# Side-chain swaps in an antibody Fv against a bacterial cupin

The surface considered here, on a bacterial cupin type-2 domain-containing protein, consists mostly of loops, with a few residues from neighbouring strands.

Target sequence: MVVHRQAFSSGNLLADLPATPGTDELIQVLASHAGNGVKIERIVSHGHATPLHEWYDQTRHEWVMVVQGEAIIAFDSERDDLHLRAGDYVDIPAHCRHRVAWTLPDTDTVWLAVFY

Starting Fv: VH: QVQLVESGGGVVRPGRSLRLSCAASGFTFSSYVMNWVRQAPGKGLEWVAYINTIPGAIYYRDSVKGRFTISRDDSKNTLYLQMNSLRTEDTAVYYCARELISRAAPPIYSVGMDVWGLGTTVTVSS VL: DIVMTQSPLSLSVTPGEPASISCRSSQSLDVKYYGTVLDWYLQKPGHSPQLLIYLASVRLSGVPDRFSGSGSGTEYTLKISRVEAEDVGVYYCMQFAEIPYTFGQGTKLEIK

Computed backbone of the complex, before any changes:
Amino acid sequence: MVVHRQAFSSGNLLADLPATPGTDELIQVLASHAGNGVKIERIVSHGHATPLHEWYDQTRHEWVMVVQGEAIIAFDSERDDLHLRAGDYVDIPAHCRHRVAWTLPDTDTVWLAVFY
Amino acid sequence: QVQLVESGGGVVRPGRSLRLSCAASGFTFSSYVMNWVRQAPGKGLEWVAYINTIPGAIYYRDSVKGRFTISRDDSKNTLYLQMNSLRTEDTAVYYCARELISRAAPPIYSVGMDVWGLGTTVTVSS
Amino acid sequence: DIVMTQSPLSLSVTPGEPASISCRSSQSLDVKYYGTVLDWYLQKPGHSPQLLIYLASVRLSGVPDRFSGSGSGTEYTLKISRVEAEDVGVYYCMQFAEIPYTFGQGTKLEIK
């Protein structure tokens, strides 16, 4: 039997955080829509950063905010680095090359990301 | 126990091909950047190639670009180096090496190549 | 490409005495938010290289505390406070800041 999630769902972005940091960020799909729809993710970082020499180049726009913690996003261009604290957001256009340069090393940084 | 074991080396004439393999065990291979580093007889270390887990993140030293192809099969925990059009200056011991880019609090850093294999010898001579 | 220059290329040391190895880069290895991206490796006779120090000054777990690294910008130093017989081999610095990764020429350490 296929379990359908037809009813609404709810949760708290700050609940059920990992007890210990993993080697990679925790990424959880909170909602998604097939085809040309929207994808919404919770991302949890704990000092994680994009590997040196790597850049993200995405086909979708990414609107992302820091719910808790701090992060720095760097761009593969002459744009200034962007320091994000709780409540700050950025809308990163498709193909705007970027990386997470830094996240707080001693506590969780919780992100809400919307890909559209 | 974390381990890397290279194989596939041998003696070949210039212009020929060899395929090196590096079998990984004791860690989550798919989470790590991997490198090939070589050492010619009596010489120092020379970086050859880099492969990340992110698509499109492959780099080569200029002298092998177009002739060598680095690849990985994460389902087999194996790193490869396909070496075509071999030249005498490619003669070396070839090491695979794991580059630690994982993070642990605090501070979280990328480190260099923390685990190396024992090497496999490639000799290119006429 | 970043050129890494080591000195001395060879070093003979009496057991129990200190040793110091220098490495110079043709451009700064300081990478914003990552630190100074410089490794030190030891290759013991007949063995593959092993990482000792990363980010110029951080000892890899299991490396004895007689090894220390320092430096920033373009100048780096590896020090061994009391050389032991097991420290014999060739020491390499390597920059990790820019592709291609590049090594110094190596410094051979021997016991007198």

HC and LC mark residues of the antibody's heavy and light chains, and numbered residues without either prefix are the target's. Numbering runs sequentially along each chain. All structures and binding effects are computational predictions, not measurements. Each mutant is made from, and compared with, the best design so far, called the incumbent.

## CDR-L3

LC Tyr101→Asn ranks worse than the starting design. The swap trades an aromatic ring for a small amide, but neither design has a reliable pose, so contacts cannot explain the result.

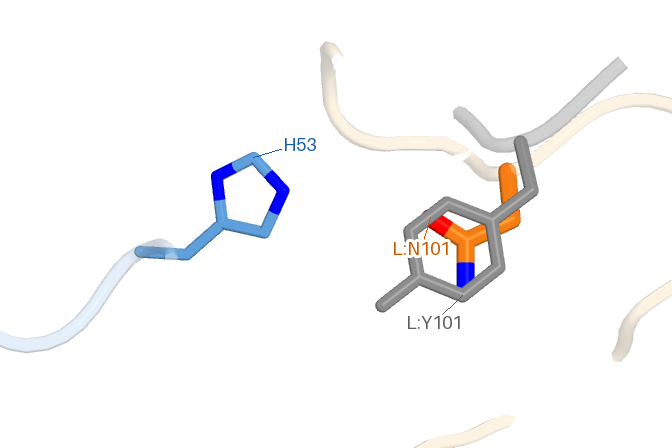
LC Tyr101→Asn with target His53, showing the old side chain in gray, the new one in orange and the target in blue. Here and below, any dashes link polar atoms that lie close in one sampled model; the text goes by what most predictions agree on, which may be fewer bonds.

LC Ile99→Thr is predicted to impair binding. Threonine is smaller and more polar, though the placement of the Fv remains too uncertain to say why that matters. The start remains the incumbent.

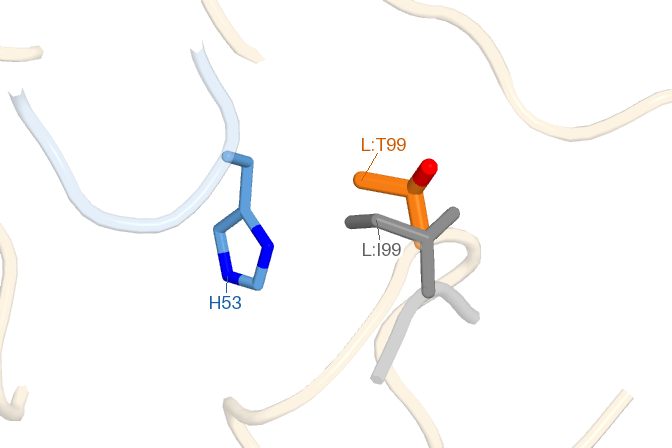
LC Ile99→Thr with target His53.

## CDR-H2

HC Ala57→Lys leaves the ranking about the same and is not kept. With either a methyl group or a long, cationic side chain here, the model finds no convincing pose.

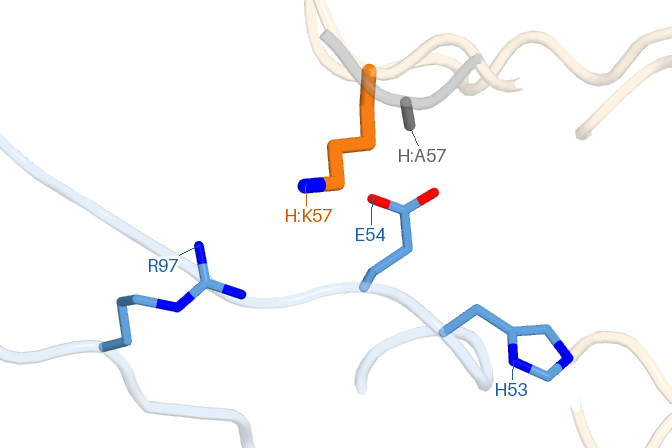
HC Ala57→Lys with target His53, Glu54 and Arg97.

With HC Ala57→Asn, the modelled interaction gets much stronger, and this mutant becomes the incumbent. The complex now has a credible pose, in which the asparagine rests against Glu54 and hydrogen-bonds to the Trp55 backbone. A short amide probably suits this spot because it offers a bond that alanine's side chain cannot make and lysine may be too long and flexible to position.

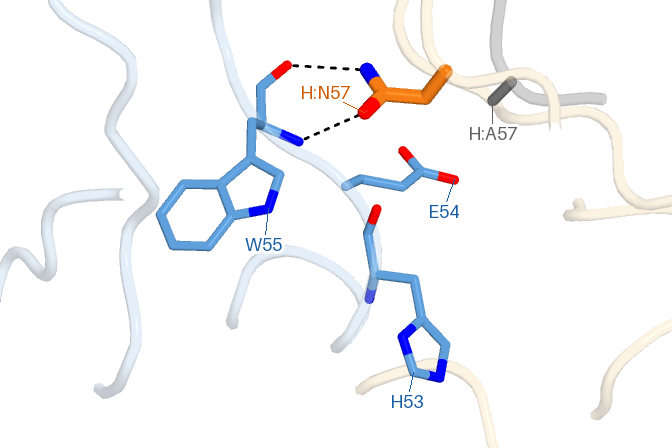
HC Ala57→Asn with target His53, Glu54 and Trp55.

HC Tyr59→Thr is expected to reduce affinity sharply and is discarded. The tyrosine lies against His53 and hydrogen-bonds to its backbone, whereas threonine makes no consistent contact with the target. Packing between HC Ser110 and Pro51 also disappears. Threonine retains a hydroxyl, but apparently on too short a side chain to span the gap.

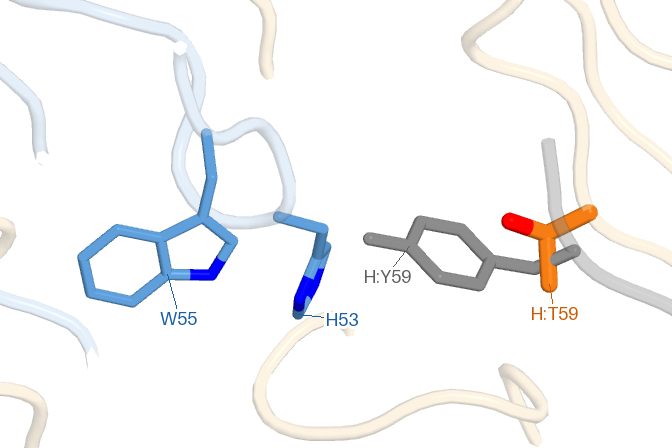
HC Tyr59→Thr with target His53 and Trp55.

## CDR-H3

HC Tyr109→Thr is predicted to improve binding and is carried forward. Both residues pack against Ala49, but threonine also hydrogen-bonds to its backbone. Elsewhere, HC Arg103 and HC Ile108 gain contact with Thr23, and LC Tyr34 with Ala49. The smaller residue may let the loop settle closer to the target.

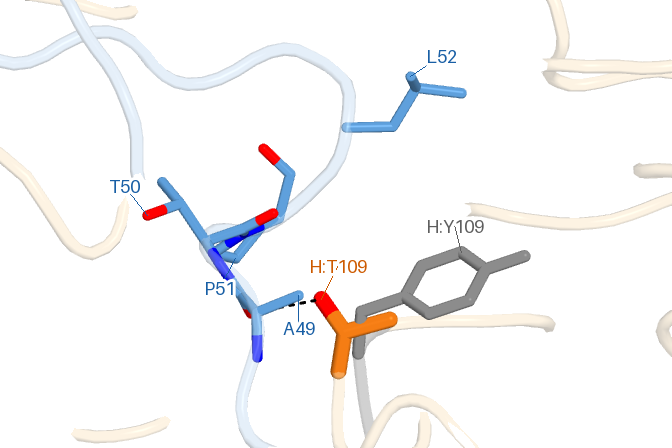
HC Tyr109→Thr with target Ala49, Thr50, Pro51 and Leu52.

## The light-chain side of the interface

LC Phe96→Ser, in CDR-L3, ranks level with the incumbent and is not adopted. Either residue hydrogen-bonds to His53 through its own backbone, which plausibly makes the ring dispensable for this contact.

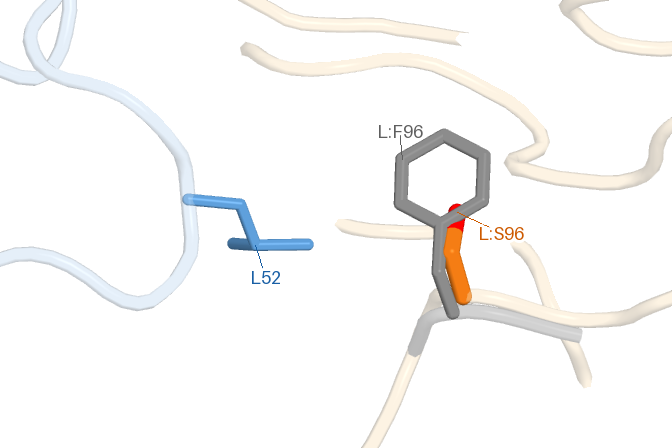
LC Phe96→Ser with target Leu52.

The CDR-L1 mutant LC Tyr34→Asp is less likely to bind, by the model. Tyrosine contacts Ala49, Leu52 and Ala101 and hydrogen-bonds to the Thr50 backbone. Aspartate keeps only Leu52 of these partners and adds a salt bridge to Arg99, while HC Ile108 loses contact with Thr23. The charge pair seems a poor exchange for a ring covering a largely nonpolar patch, and tyrosine stays.

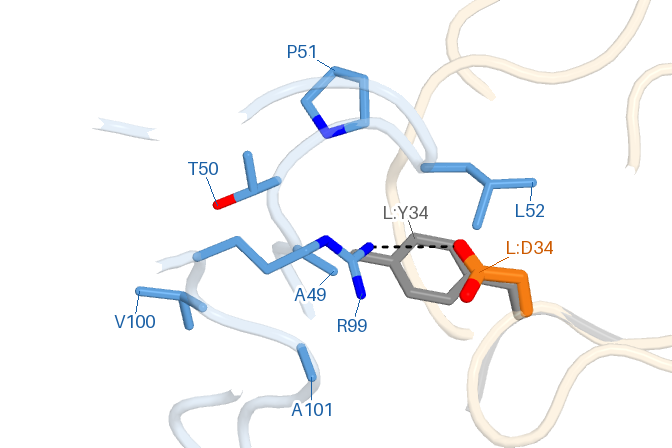
LC Tyr34→Asp with target residues including Ala49, Thr50, Leu52, Arg99 and Ala101.

Next door, LC Tyr33→Phe makes little difference to predicted binding and is not kept. Removing the hydroxyl costs the hydrogen bond and packing with Asp81, but the ring still sits against Ile72, Ala101 and Trp102. This suggests that the hydroxyl adds little to what the ring provides.

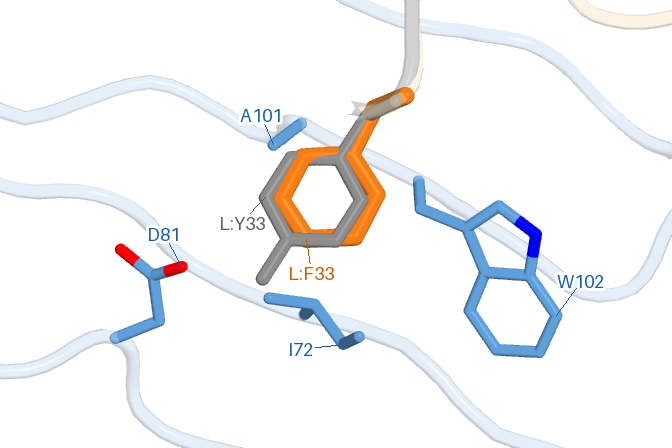
LC Tyr33→Phe with target Ile72, Asp81, Ala101 and Trp102.

LC Ile99→Thr, now made alongside HC Asn57 and HC Thr109, ranks far worse than the incumbent. Isoleucine packs against His53, which threonine only grazes, and HC Arg103 loses its packing with Gly22. New contacts, LC Tyr34 against Thr50 and a hydrogen bond from the LC Ala97 backbone to His53, do not compensate. Since the swap fares poorly in both backgrounds, the position probably favors nonpolar bulk.

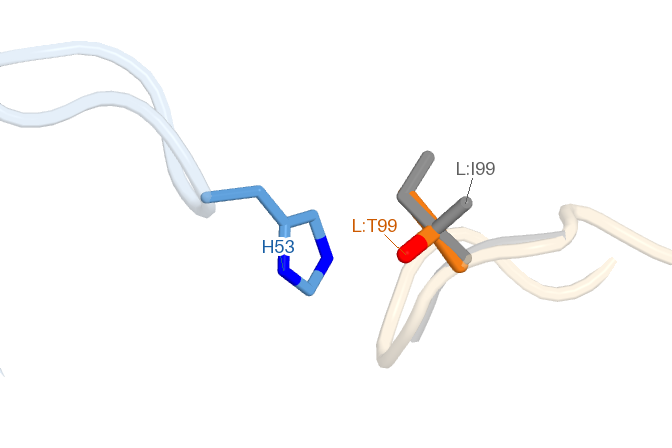
LC Ile99→Thr with target His53.

## CDR-H2 beside His53 and Glu54

HC Tyr59→His leaves expected affinity essentially unchanged, so the incumbent stands. Histidine gives up the packing against His53 but preserves the hydrogen bond to its backbone. Read together with the threonine mutant, this suggests that reaching that backbone with a polar group matters more than having tyrosine itself.

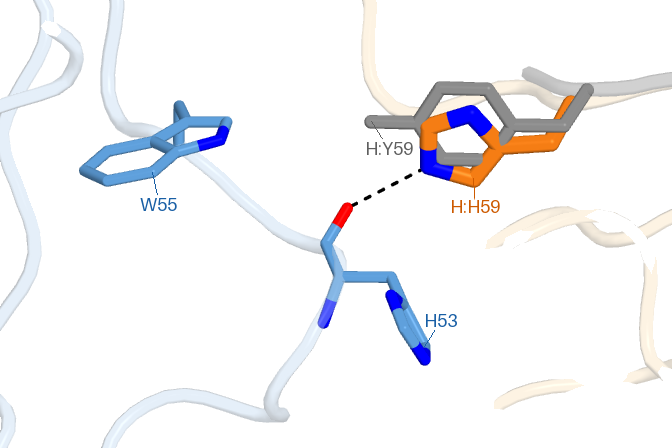
HC Tyr59→His with target His53 and Trp55.

HC Asn52→Gly is expected to enhance affinity and joins the incumbent. Asparagine packs against Glu54, whereas glycine scarcely meets it, and HC Tyr50 also loses its hydrogen bond to Glu54. In return, HC Ile54 gains contact with Trp55. Glycine may give the loop room or flexibility to seat differently, although the contacts alone do not clearly explain the gain.

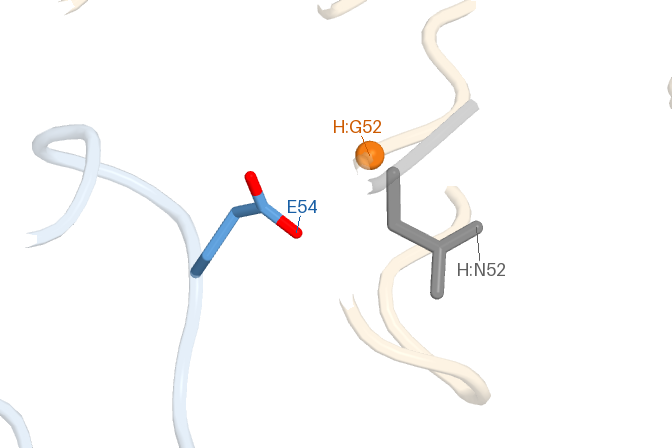
HC Asn52→Gly with target Glu54.

## CDR-L3 beside His53

With LC Phe96→Tyr, the modelled interaction is about as strong as before, and phenylalanine is retained. The residue's backbone hydrogen bond to His53 persists, as it does with serine, again implying that the side chain contributes little.

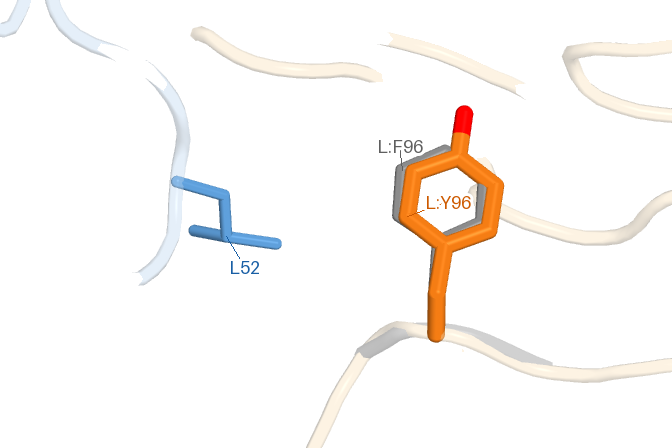
LC Phe96→Tyr with target Leu52.

LC Glu98→Thr also ranks about the same and is set aside. Both residues only brush His53, so shortening the side chain and removing its charge presumably disturbs little.

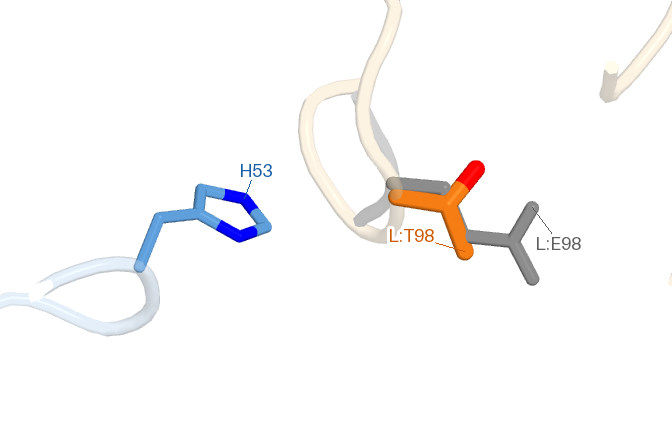
LC Glu98→Thr with target His53.

## Around Asp24 and Leu52

In CDR-H2, HC Thr53→Lys is predicted to be neutral and is not carried forward. Lysine keeps the hydrogen bond from its own backbone to Glu54, forms a salt bridge with Asp24 and lies against Pro51. However, threonine's side-chain bond to Glu54 is lost, as is the contact between HC Ile54 and Trp55. The gains and losses may simply cancel.

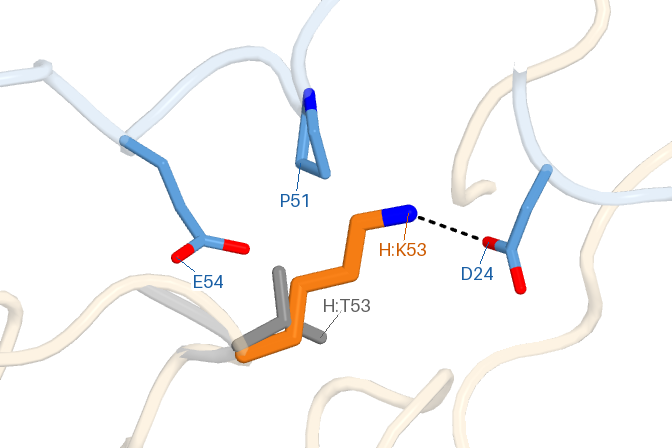
HC Thr53→Lys with target Asp24, Pro51 and Glu54.

The CDR-L1 mutant LC Val37→Leu is about as likely to bind as the incumbent, by the model. Despite its extra carbon, leucine makes the same marginal contact with Leu52, and valine stays.

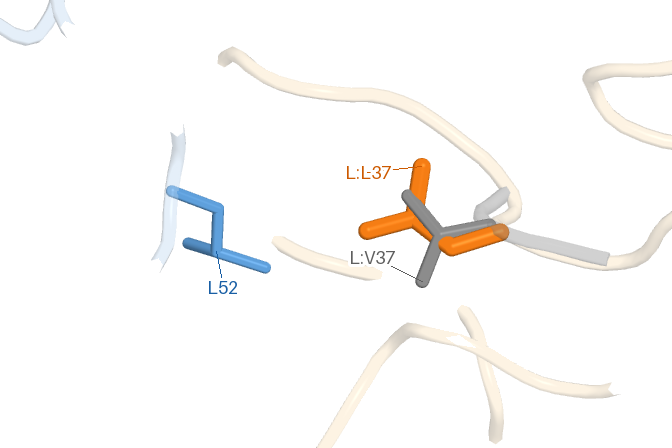
LC Val37→Leu with target Leu52.

HC Ser31→Ile, in CDR-H1, has no clear effect on the ranking and is not adopted. Serine's hydrogen bond to Asp24 gives way to glancing contact with Thr23 and Asp24. That bond may be worth little because water can satisfy the same groups.

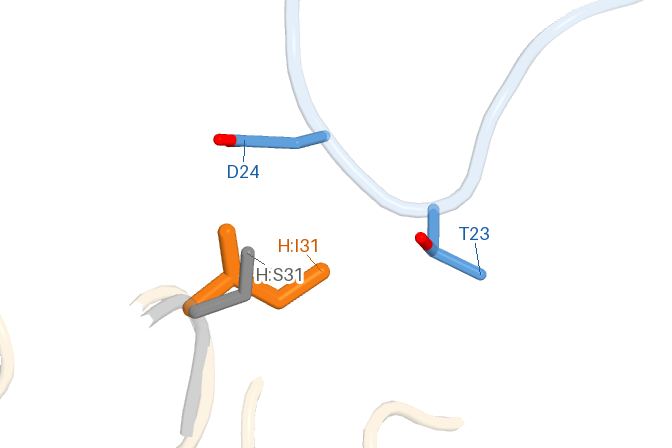
HC Ser31→Ile with target Thr23 and Asp24.

## The whole interface

The best design combines HC Ala57→Asn, HC Tyr109→Thr and HC Asn52→Gly with an unchanged light chain. It ranks far better than the start and has a confidently predicted interface.

Final Fv: VH: QVQLVESGGGVVRPGRSLRLSCAASGFTFSSYVMNWVRQAPGKGLEWVAYIGTIPGNIYYRDSVKGRFTISRDDSKNTLYLQMNSLRTEDTAVYYCARELISRAAPPITSVGMDVWGLGTTVTVSS VL: DIVMTQSPLSLSVTPGEPASISCRSSQSLDVKYYGTVLDWYLQKPGHSPQLLIYLASVRLSGVPDRFSGSGSGTEYTLKISRVEAEDVGVYYCMQFAEIPYTFGQGTKLEIK

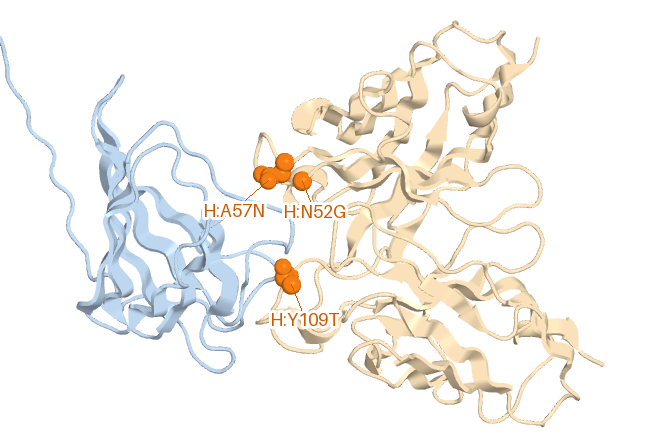
The final complex, with the target in pale blue, the binder in pale orange and side chains that differ from the start as orange spheres.

The predictions favor a binder that follows the target loop from Ala49 to Trp55 and meets its backbone with polar side chains of suitable length. HC Asn57 does this at Trp55, HC Thr109 at Ala49, and HC Tyr59, or a histidine in its place, at His53. Within CDR-H2, HC Gly52 is preferred to asparagine.

On the light chain, the model favors nonpolar and aromatic packing: LC Ile99 against His53, and LC Tyr34 across Ala49, Leu52 and Ala101. LC Tyr101 also meets His53 in the final complex, though its advantage over asparagine is tested only in the starting background. Either LC Tyr33 or LC Phe33 serves against Ile72, Ala101 and Trp102.

The swaps to avoid, according to the predictions, put short polar residues in place of HC Tyr59, LC Ile99, LC Tyr34 or LC Tyr101. New salt bridges bring no predicted gain where they displace existing contacts, while HC Ser31, LC Val37, LC Phe96 and LC Glu98 tolerate the swaps tried without benefiting from them.